# Editing a nanobody against a Serratia LuxR-type protein

The target is an HTH luxR-type domain-containing protein from Serratia.

Target sequence: MINQKRYRVAVVSPCRFFQAGIWALLNTHSLLRVWHCQKAAEAQWYLDAQPVDVLVMSLHVGQQADLLLALRFIQQVRISFPGVALMVILDDPIPYLVTRLRRLGVRHIVDLGQPLVMWHAQLRQILLGEDSRAGCTLPGCDEETLSMGERQVVEYLIQGMTPAEIAALTRRSIKTISTQKGIAMHKLGIRHYAQLIAIQSVFTDSWLPHDGVQMVGELTPSLWYYC

Starting nanobody, numbered sequentially along the chain: QVQLVESGGGLVQAGGTLKLSCAASGSLSDNYYMAWYRQAPGKQRELVASILDDGKTLYADSVKGRFTISKDNAENTLYLRMNSLKPEDTAVYYCKASVFTAAIVGTYWGQGTQVTVSS

The predicted pose of the binder on its target:
Amino acid sequence: MINQKRYRVAVVSPCRFFQAGIWALLNTHSLLRVWHCQKAAEAQWYLDAQPVDVLVMSLHVGQQADLLLALRFIQQVRISFPGVALMVILDDPIPYLVTRLRRLGVRHIVDLGQPLVMWHAQLRQILLGEDSRAGCTLPGCDEETLSMGERQVVEYLIQGMTPAEIAALTRRSIKTISTQKGIAMHKLGIRHYAQLIAIQSVFTDSWLPHDGVQMVGELTPSLWYYC
Amino acid sequence: QVQLVESGGGLVQAGGTLKLSCAASGSLSDNYYMAWYRQAPGKQRELVASILDDGKTLYADSVKGRFTISKDNAENTLYLRMNSLKPEDTAVYYCKASVFTAAIVGTYWGQGTQVTVSS
């Protein structure tokens, strides 16, 4: 639509709290009509009932009760509403999560903590239908670089095993386990154990690639396990 | 999975009233919405009314003030009360549920119920 009508924006957030500047910009911008949705069903309700130009989703990684549900909803929107522009706002842009969002076809991923001028540029790009600028790109990761041993260590840590328990089970030294943990966390871009726990449902789940997603080719869950 | 069964359709005179029901089997969480759609012969299926799990409602302009959507949570049943019916309301009416739980993300449709409004 290349006319002077207001852009129709649905915003999904578990609460109405954004950084004050971002919230004010969205709700007071003269070219925007904004609907605030607390959950996926409300956003889907608007998407089904009327044209929506942009969907903005705020994901609070450490506080998201079901991060996997948010990704499943994003996948549904990409399939059912390919003309809707998606922006995902992250309070913690873990490189692994950024990569997962890119695989779902999300082109506009925003760090909630970035300077306001960069936020304005990103918002302008999506509203005008322009491509993302490379200088605003958040870092991702390449999980295919995890060795089988490194991936195994991460999977056991997510299950709540201690390094000593992992060492005993896998017949490796505790020093080897500690080294493999450090390398894996670095490759995934994870700085804290709390971040690893925050993404555990996404990391261990094979459902997204197996749930008949044909739009990006079939991503098999064994690929992630294998790495 | 969610199964939807509509009832309450039939033949009615213009100006009359009908009440449609849609019984939902299966668990619905607090993250869903339900809706009535209709499809007249030779036309596309269109939204008539919808209701969120928190009770918010939306109506098509053509039915505002005449139709009322409601849900009985205890019976897990969606209703559409249709007053002041017109011949142009003649259609097959479909129940829809869209569900967003950790186990299920999906859209479910009933088989439809015929409403015929004679002049």
């Amino acid at each position: 639509m290349i006319n002077q009508k207001r852009y129709r924006v649905a915003v999904v957030s578990p609460c109405r709290f954004f950084q004050a500047g971002i919230w004010a910009l969205l709700n007071t911008h003269s070219l925007l009509r904004v609907w605030h949705c607390q959950k996926a069903a409300e956003a889907q309700w608007y998407l089904d009932a009327q044209p929506v130009d942009v969907l903005v989703m705020s994901l609070h990684v450490g506080q998201q009760a079901d991060l996997l549900l948010a990704l499943r909803f994003i996948q549904q929107v990409r399939i059912s509403f390919p003309g809707v522009a998606l922006m995902v706002i992250l309070d913690d842009p873990i490189p692994y999560l950024v990569t997962r969002l890119r695989r779902l076809g999300v082109r506009h991923i925003v760090d909630l903590g970035q300077p306001l001028v960069m936020w304005h540029a990103q918002l302008r790009q999506i509203l005008l239908g322009e491509d993302s600028r490379a200088g605003c790109t958040l870092p991702g990761c390449d999980e295919e670089t995890l060795s089988m041993g490194e991936r195994q260590v991460v999977e056991y840590l997510i299950q709540g095993m201690t390094p000593a328990e992992i060492a005993a089970l896998t017949r490796r030294s505790i020093k080897t386990i500690s080294t493999q943990k450090g390398i894996a966390m670095h490759k995934l871009g994870i700085r804290h154990y709390a971040q690893l726990i925050a993404i555990q449902s996404v990391f261990t789940d094979s459902w997204l690639p197996h749930d008949g997603v044909q739009m990006v080719g079939e991503l098999t869950p064994s690929l992630w396990y294998y790495c | 999975q969610v199964q939807l069964v509509e009832s309450g359709g039939g033949l009615v005179q213009a100006g009359g009233t009908l009440k449609l029901s849609c019984a939902a089997s299966g668990s619905l969480s607090d993250n869903y919405y339900m809706a009535w759609y209709r499809q007249a012969p030779g036309k596309q299926r269109e939204l008539v009314a919808s209701i969120l799990d928190d009770g918010k409602t939306l109506y098509a302009d053509s039915v505002k003030g005449r139709f009322t959507i409601s849900k009985d949570n205890a019976e897990n049943t969606l209703y559409l009360r249709m007053n002041s019916l017109k011949p142009e309301d003649t259609a097959v009416y479909y129940c829809k549920a869209s569900v967003f739980t950790a186990a299920i993300v999906g859209t479910y449709w009933g088989q439809g119920t015929q409403v015929t409004v004679s002049s």

All structures and binding outcomes here are computed predictions, not measurements.

## The CDR loops and the target's 39–49 segment

The F100→M + A103→D variant is compared with the starting design, and its predicted binding is worse. In the binder's CDR3, M100 meets the same target residues as F100 (A40, A41, Q44 and F73), while D103 loses alanine's faint contact with target R72. An aromatic ring may fill this mostly nonpolar patch better, but the contacts do not settle the cause. The starting sequence remains the working design.

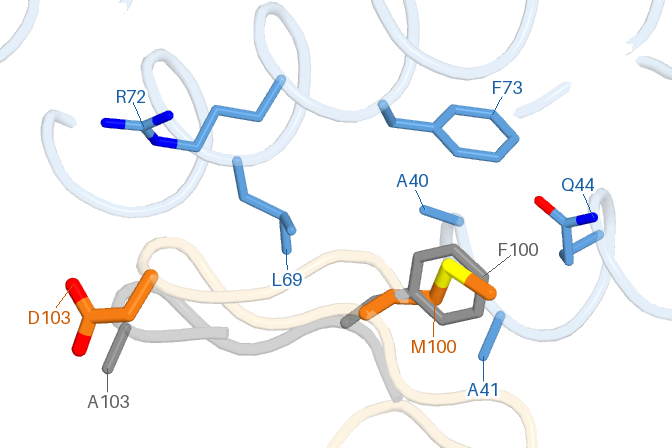
F100→M + A103→D near target Q44, R72 and F73, with old side chains gray, new ones orange and target residues blue. In every panel, a dashed line is a polar contact in that particular model; the discussion ignores those that don't recur across predictions.

Introducing N31→R + S50→T gives far looser predicted binding. Originally, N31 in CDR1 rests against target K39 and hydrogen-bonds to the A41 backbone, while S50 in CDR2 hydrogen-bonds to target W45. The variant has no reliable pose, so repulsion between arginine and K39, or crowding by threonine's methyl group, is conjecture.

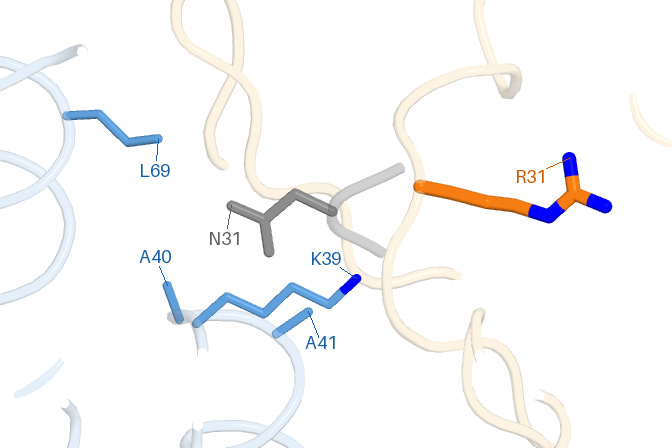
N31→R overlaid on the earlier pose, near target K39, A40 and A41.

With N31→D + L52→G, the modelled complex weakens sharply, and its geometry is uncertain. Aspartate might seem to suit target K39, but glycine removes the CDR2 side chain that lies against target E42 and W45. Lost packing is a plausible cause, though neither edit is tested alone.

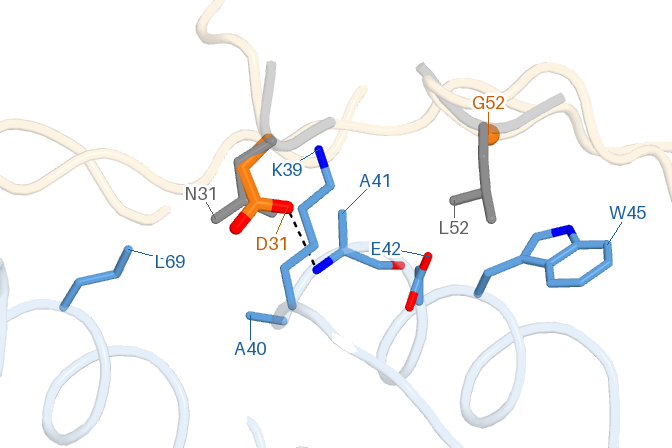
N31→D + L52→G near target K39, A41, E42 and W45.

The prediction for Y32→K + D53→E is greatly impaired binding. In the working design, binder Y32 only grazes target A41, and binder D53 forms a salt bridge with K39. The variant cannot be placed reliably. Glutamate keeps the charge but may be too long, or Y32 may help shape CDR1.

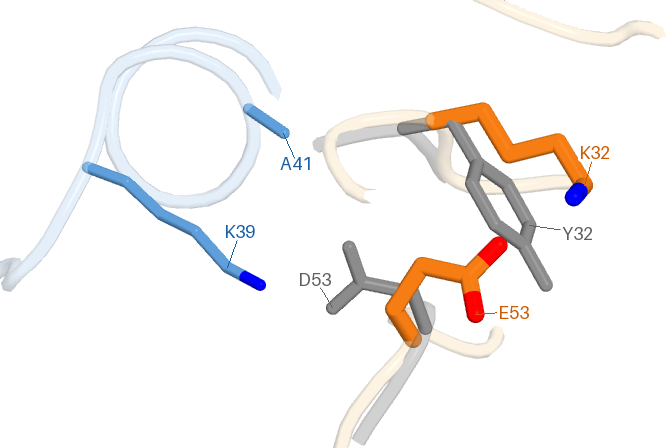
Y32→K + D53→E overlaid on the earlier pose, near target K39 and A41.

With Y33→R + L58→I in place, predicted binding is much weaker than for the working design. Binder Y33 lies against target Q44, W45 and D48 and hydrogen-bonds to D48, while L58 in CDR2 also touches W45. Arginine could in principle pair with D48, but no dependable pose emerges. Both edits may disturb the fit around W45.

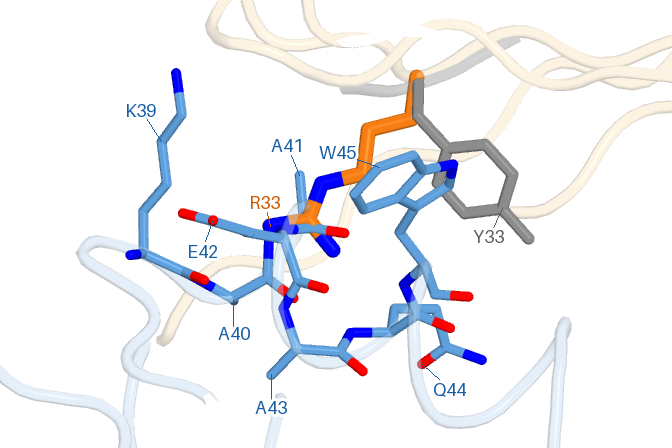
Y33→R overlaid on the earlier pose, near target A41, Q44 and W45.

The binder bearing N31→W + K96→R is predicted to hold the target far less well, with no settled arrangement. Tryptophan may be too bulky where N31 meets target K39 and A41. Arginine may also alter the salt bridge that CDR3's K96 makes with target D48.

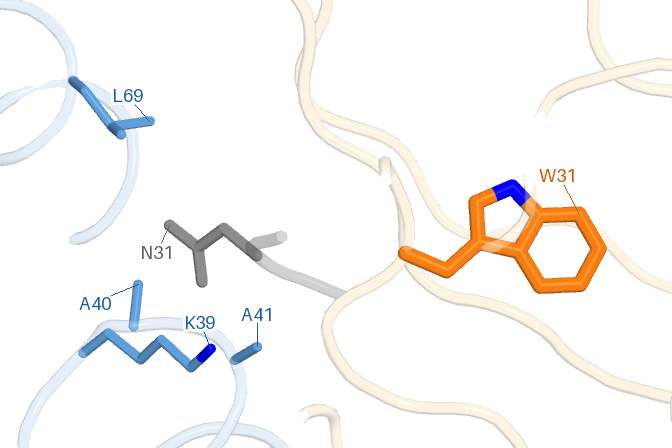
N31→W overlaid on the earlier pose, near target K39, A41 and L69.

## Around target W45 and E42

Set against the working design, D53→S + L58→K is predicted to bind better. S53 gives up the salt bridge to target K39, but binder D30 forms one instead. K58 retains the contact with target W45, which binder K56 now also touches. Lysine's methylene chain can lie on an aromatic ring while its charge stays exposed, which may suit this site. Both edits enter the working design.

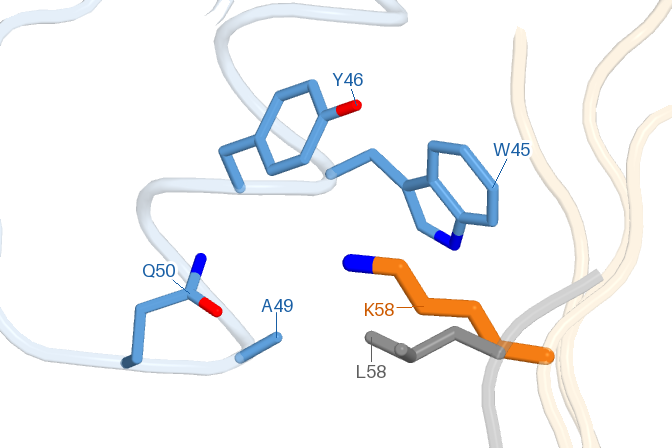
L58→K near target W45, Y46, A49 and Q50.

Introducing Y33→L + K56→R tightens predicted binding further, and both edits are kept. L33 still contacts target Q44 and W45 but loses tyrosine's hydrogen bond to D48, so that bond appears dispensable. R56 preserves the salt bridge to target E42 and the contact with W45, and framework L47 gains contact with target A49. Arginine's flat charged group may suit a site with both an acid and an aromatic ring, though either edit could supply the gain.

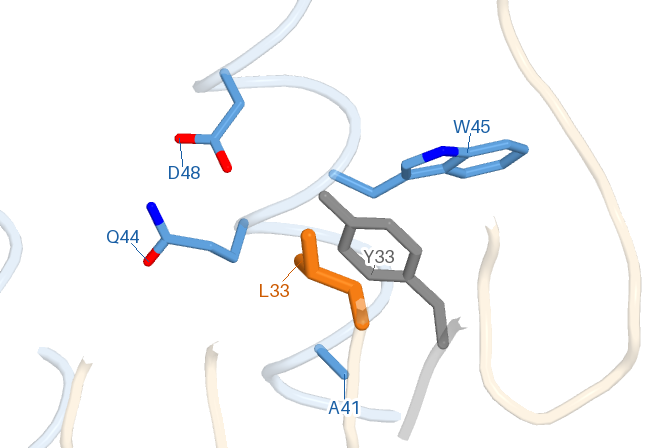
Y33→L near target Q44, W45 and D48.

Owing to L33→Y + R56→E, the modelled complex weakens greatly. Y33 recovers its hydrogen bond to target D48, whereas E56 stays against W45 but loses the salt bridge to E42. Since earlier working designs accommodate tyrosine, placing a negative charge near E42 is the likelier main cause.

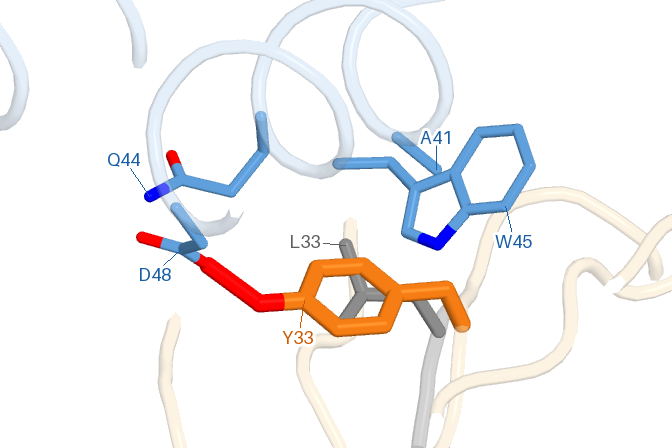
L33→Y near target Q44, W45 and D48.

For L33→S + R56→Q, the prediction is severely impaired binding. S33 only brushes target Q44, Q56 only brushes E42, and neither holds W45. The binder shifts: its D54 replaces D30 opposite target K39, its S98 reaches Q44, and its N31 loses K39 and A41. The smaller, neutral side chains probably provide too little packing and charge pairing to hold the original position.

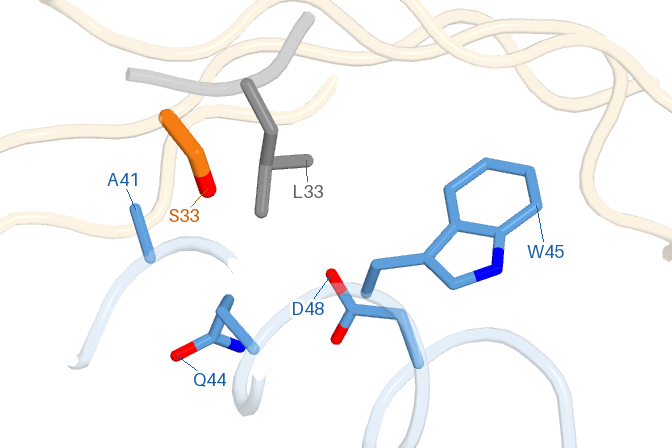
L33→S near target A41, Q44 and W45.

## Around target A41, K39 and the 68–76 helix

With F100→L + A103→F in place, computed binding is much weaker, and no trustworthy pose is found. Leucine removes the ring that meets target A40, A41, Q44 and F73. Phenylalanine adds bulk where A103 only skims target R72, Y225 and C227. Both replacements of F100 fare poorly, suggesting that its ring matters, but each comes with an edit at 103.

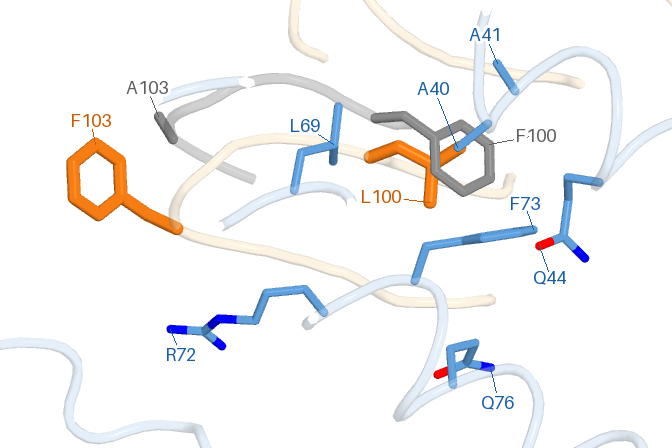
F100→L + A103→F near target Q44, R72, F73 and Q76.

The binder bearing L52→E + I104→R is expected to bind far worse than the working design. L52 covers target A41, E42 and W45, whereas E52 leaves W45 and pairs with K39, close to the like-charged E42. R104 trades isoleucine's contact with target Y225 for a glancing one with R72. The binder shifts, gaining framework contacts with W45 and D48 but losing those made by its D30 and N31. The new salt bridge apparently cannot offset the repulsion and lost packing.

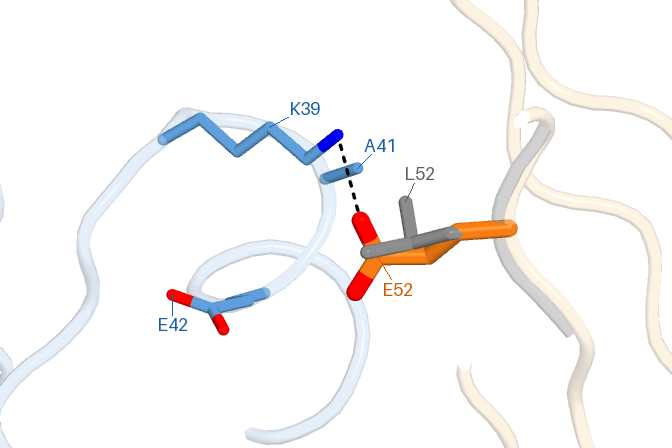
L52→E near target K39, A41 and E42, with the old binder overlaid on the new pose.

Compared with the working design, L52→Y + G106→L is predicted to bind far worse. Its placement is unresolved, so contacts cannot explain the loss. Tyrosine may overfill the space L52 occupies. Replacing G106, which lightly touches target Q76, may also restrict the CDR3 backbone.

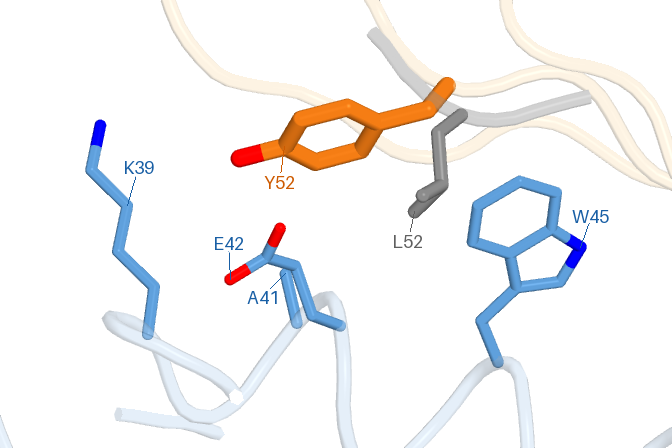
L52→Y near target A41, E42 and W45.

Introducing N31→Q + S53→D gives tighter predicted binding, and both edits are carried forward. Q31 lies against target K39 and A41 and hydrogen-bonds to the backbone of A40 as well as A41. D53 takes back the K39 salt bridge from binder D30. In CDR3, F100, A102 and V105 gain contacts with target L69, L68 and F73, respectively. Glutamine's extra methylene plausibly extends the amide's reach, but its effect cannot be separated from that of D53.

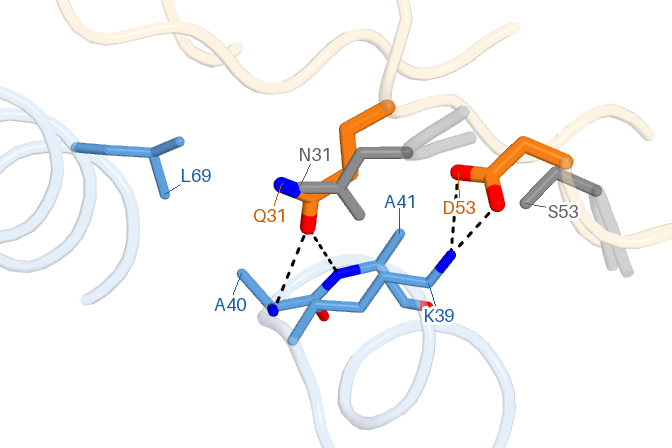
N31→Q + S53→D near target K39, A40, A41 and L69.

With V105→F + Y108→P, the modelled complex weakens sharply and has no well-defined pose. Binder V105 fits against target R72, F73 and Q76, where phenylalanine may be too large. Y108 has no stable target contact, but proline could distort the base of CDR3.

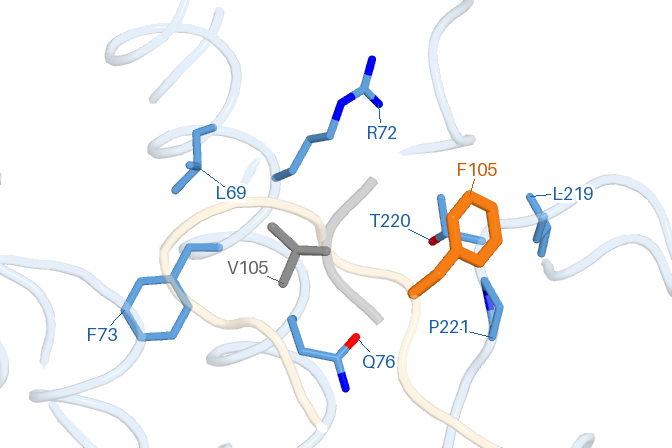
V105→F overlaid on the earlier pose, near target R72, F73 and Q76.

The prediction for K58→F + V105→T is impaired binding. F58 keeps target W45 and exchanges Y46 for A49. T105 retains R72 but loses F73 and Q76, and binder A102 loses target L68, although binder L47 and R56 add packing elsewhere. Threonine replaces one of valine's methyl groups with a hydroxyl, which may suit the surface near F73 poorly. Neither edit is kept.

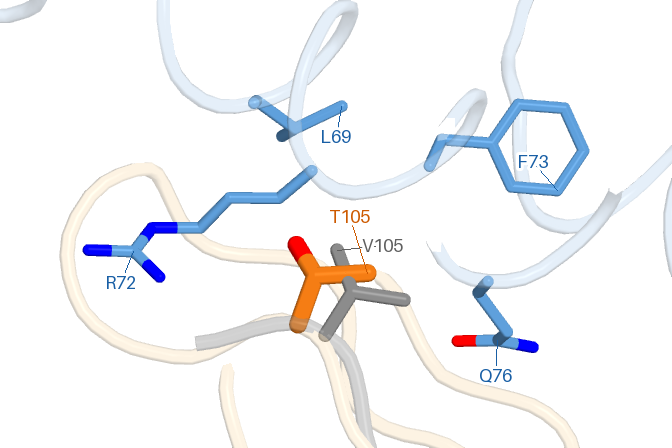
V105→T near target L69, R72, F73 and Q76.

## The whole interface

The best design carries N31→Q + Y33→L + K56→R + L58→K, with D53 restored. It is predicted to bind far better than the start, and its interface is modelled with confidence.

Final sequence: QVQLVESGGGLVQAGGTLKLSCAASGSLSDQYLMAWYRQAPGKQRELVASILDDGRTKYADSVKGRFTISKDNAENTLYLRMNSLKPEDTAVYYCKASVFTAAIVGTYWGQGTQVTVSS

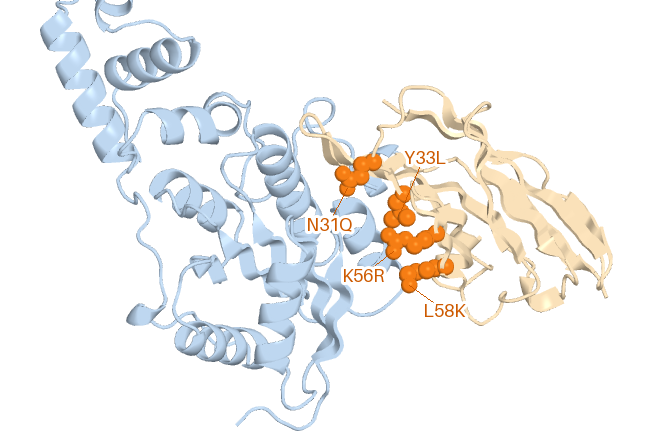
The final complex, with the target pale blue, the binder pale orange and side chains that differ from the start as orange spheres.

The predictions favor a binder that surrounds target W45 with leucines at 33 and 52, long positive side chains at 56 and 58, and a small hydrogen-bonding serine at 50. Complementary charges border this patch: binder D53 pairs with target K39, R56 with E42, and K96 with D48. At binder position 31, they favor a neutral amide that reaches the backbone of target A40 and A41.

In CDR3, they favor an aromatic F100 spanning the two target helices, small alanines at 102 and 103 with backbone hydrogen bonds to target R72, and a compact, nonpolar V105.

They disfavor acids at 52 or 56 near target E42, very small residues at 33 or 52, and bulky rings at 31, 52, 103 or 105. Because the edits come in pairs, these preferences for individual positions remain inferences.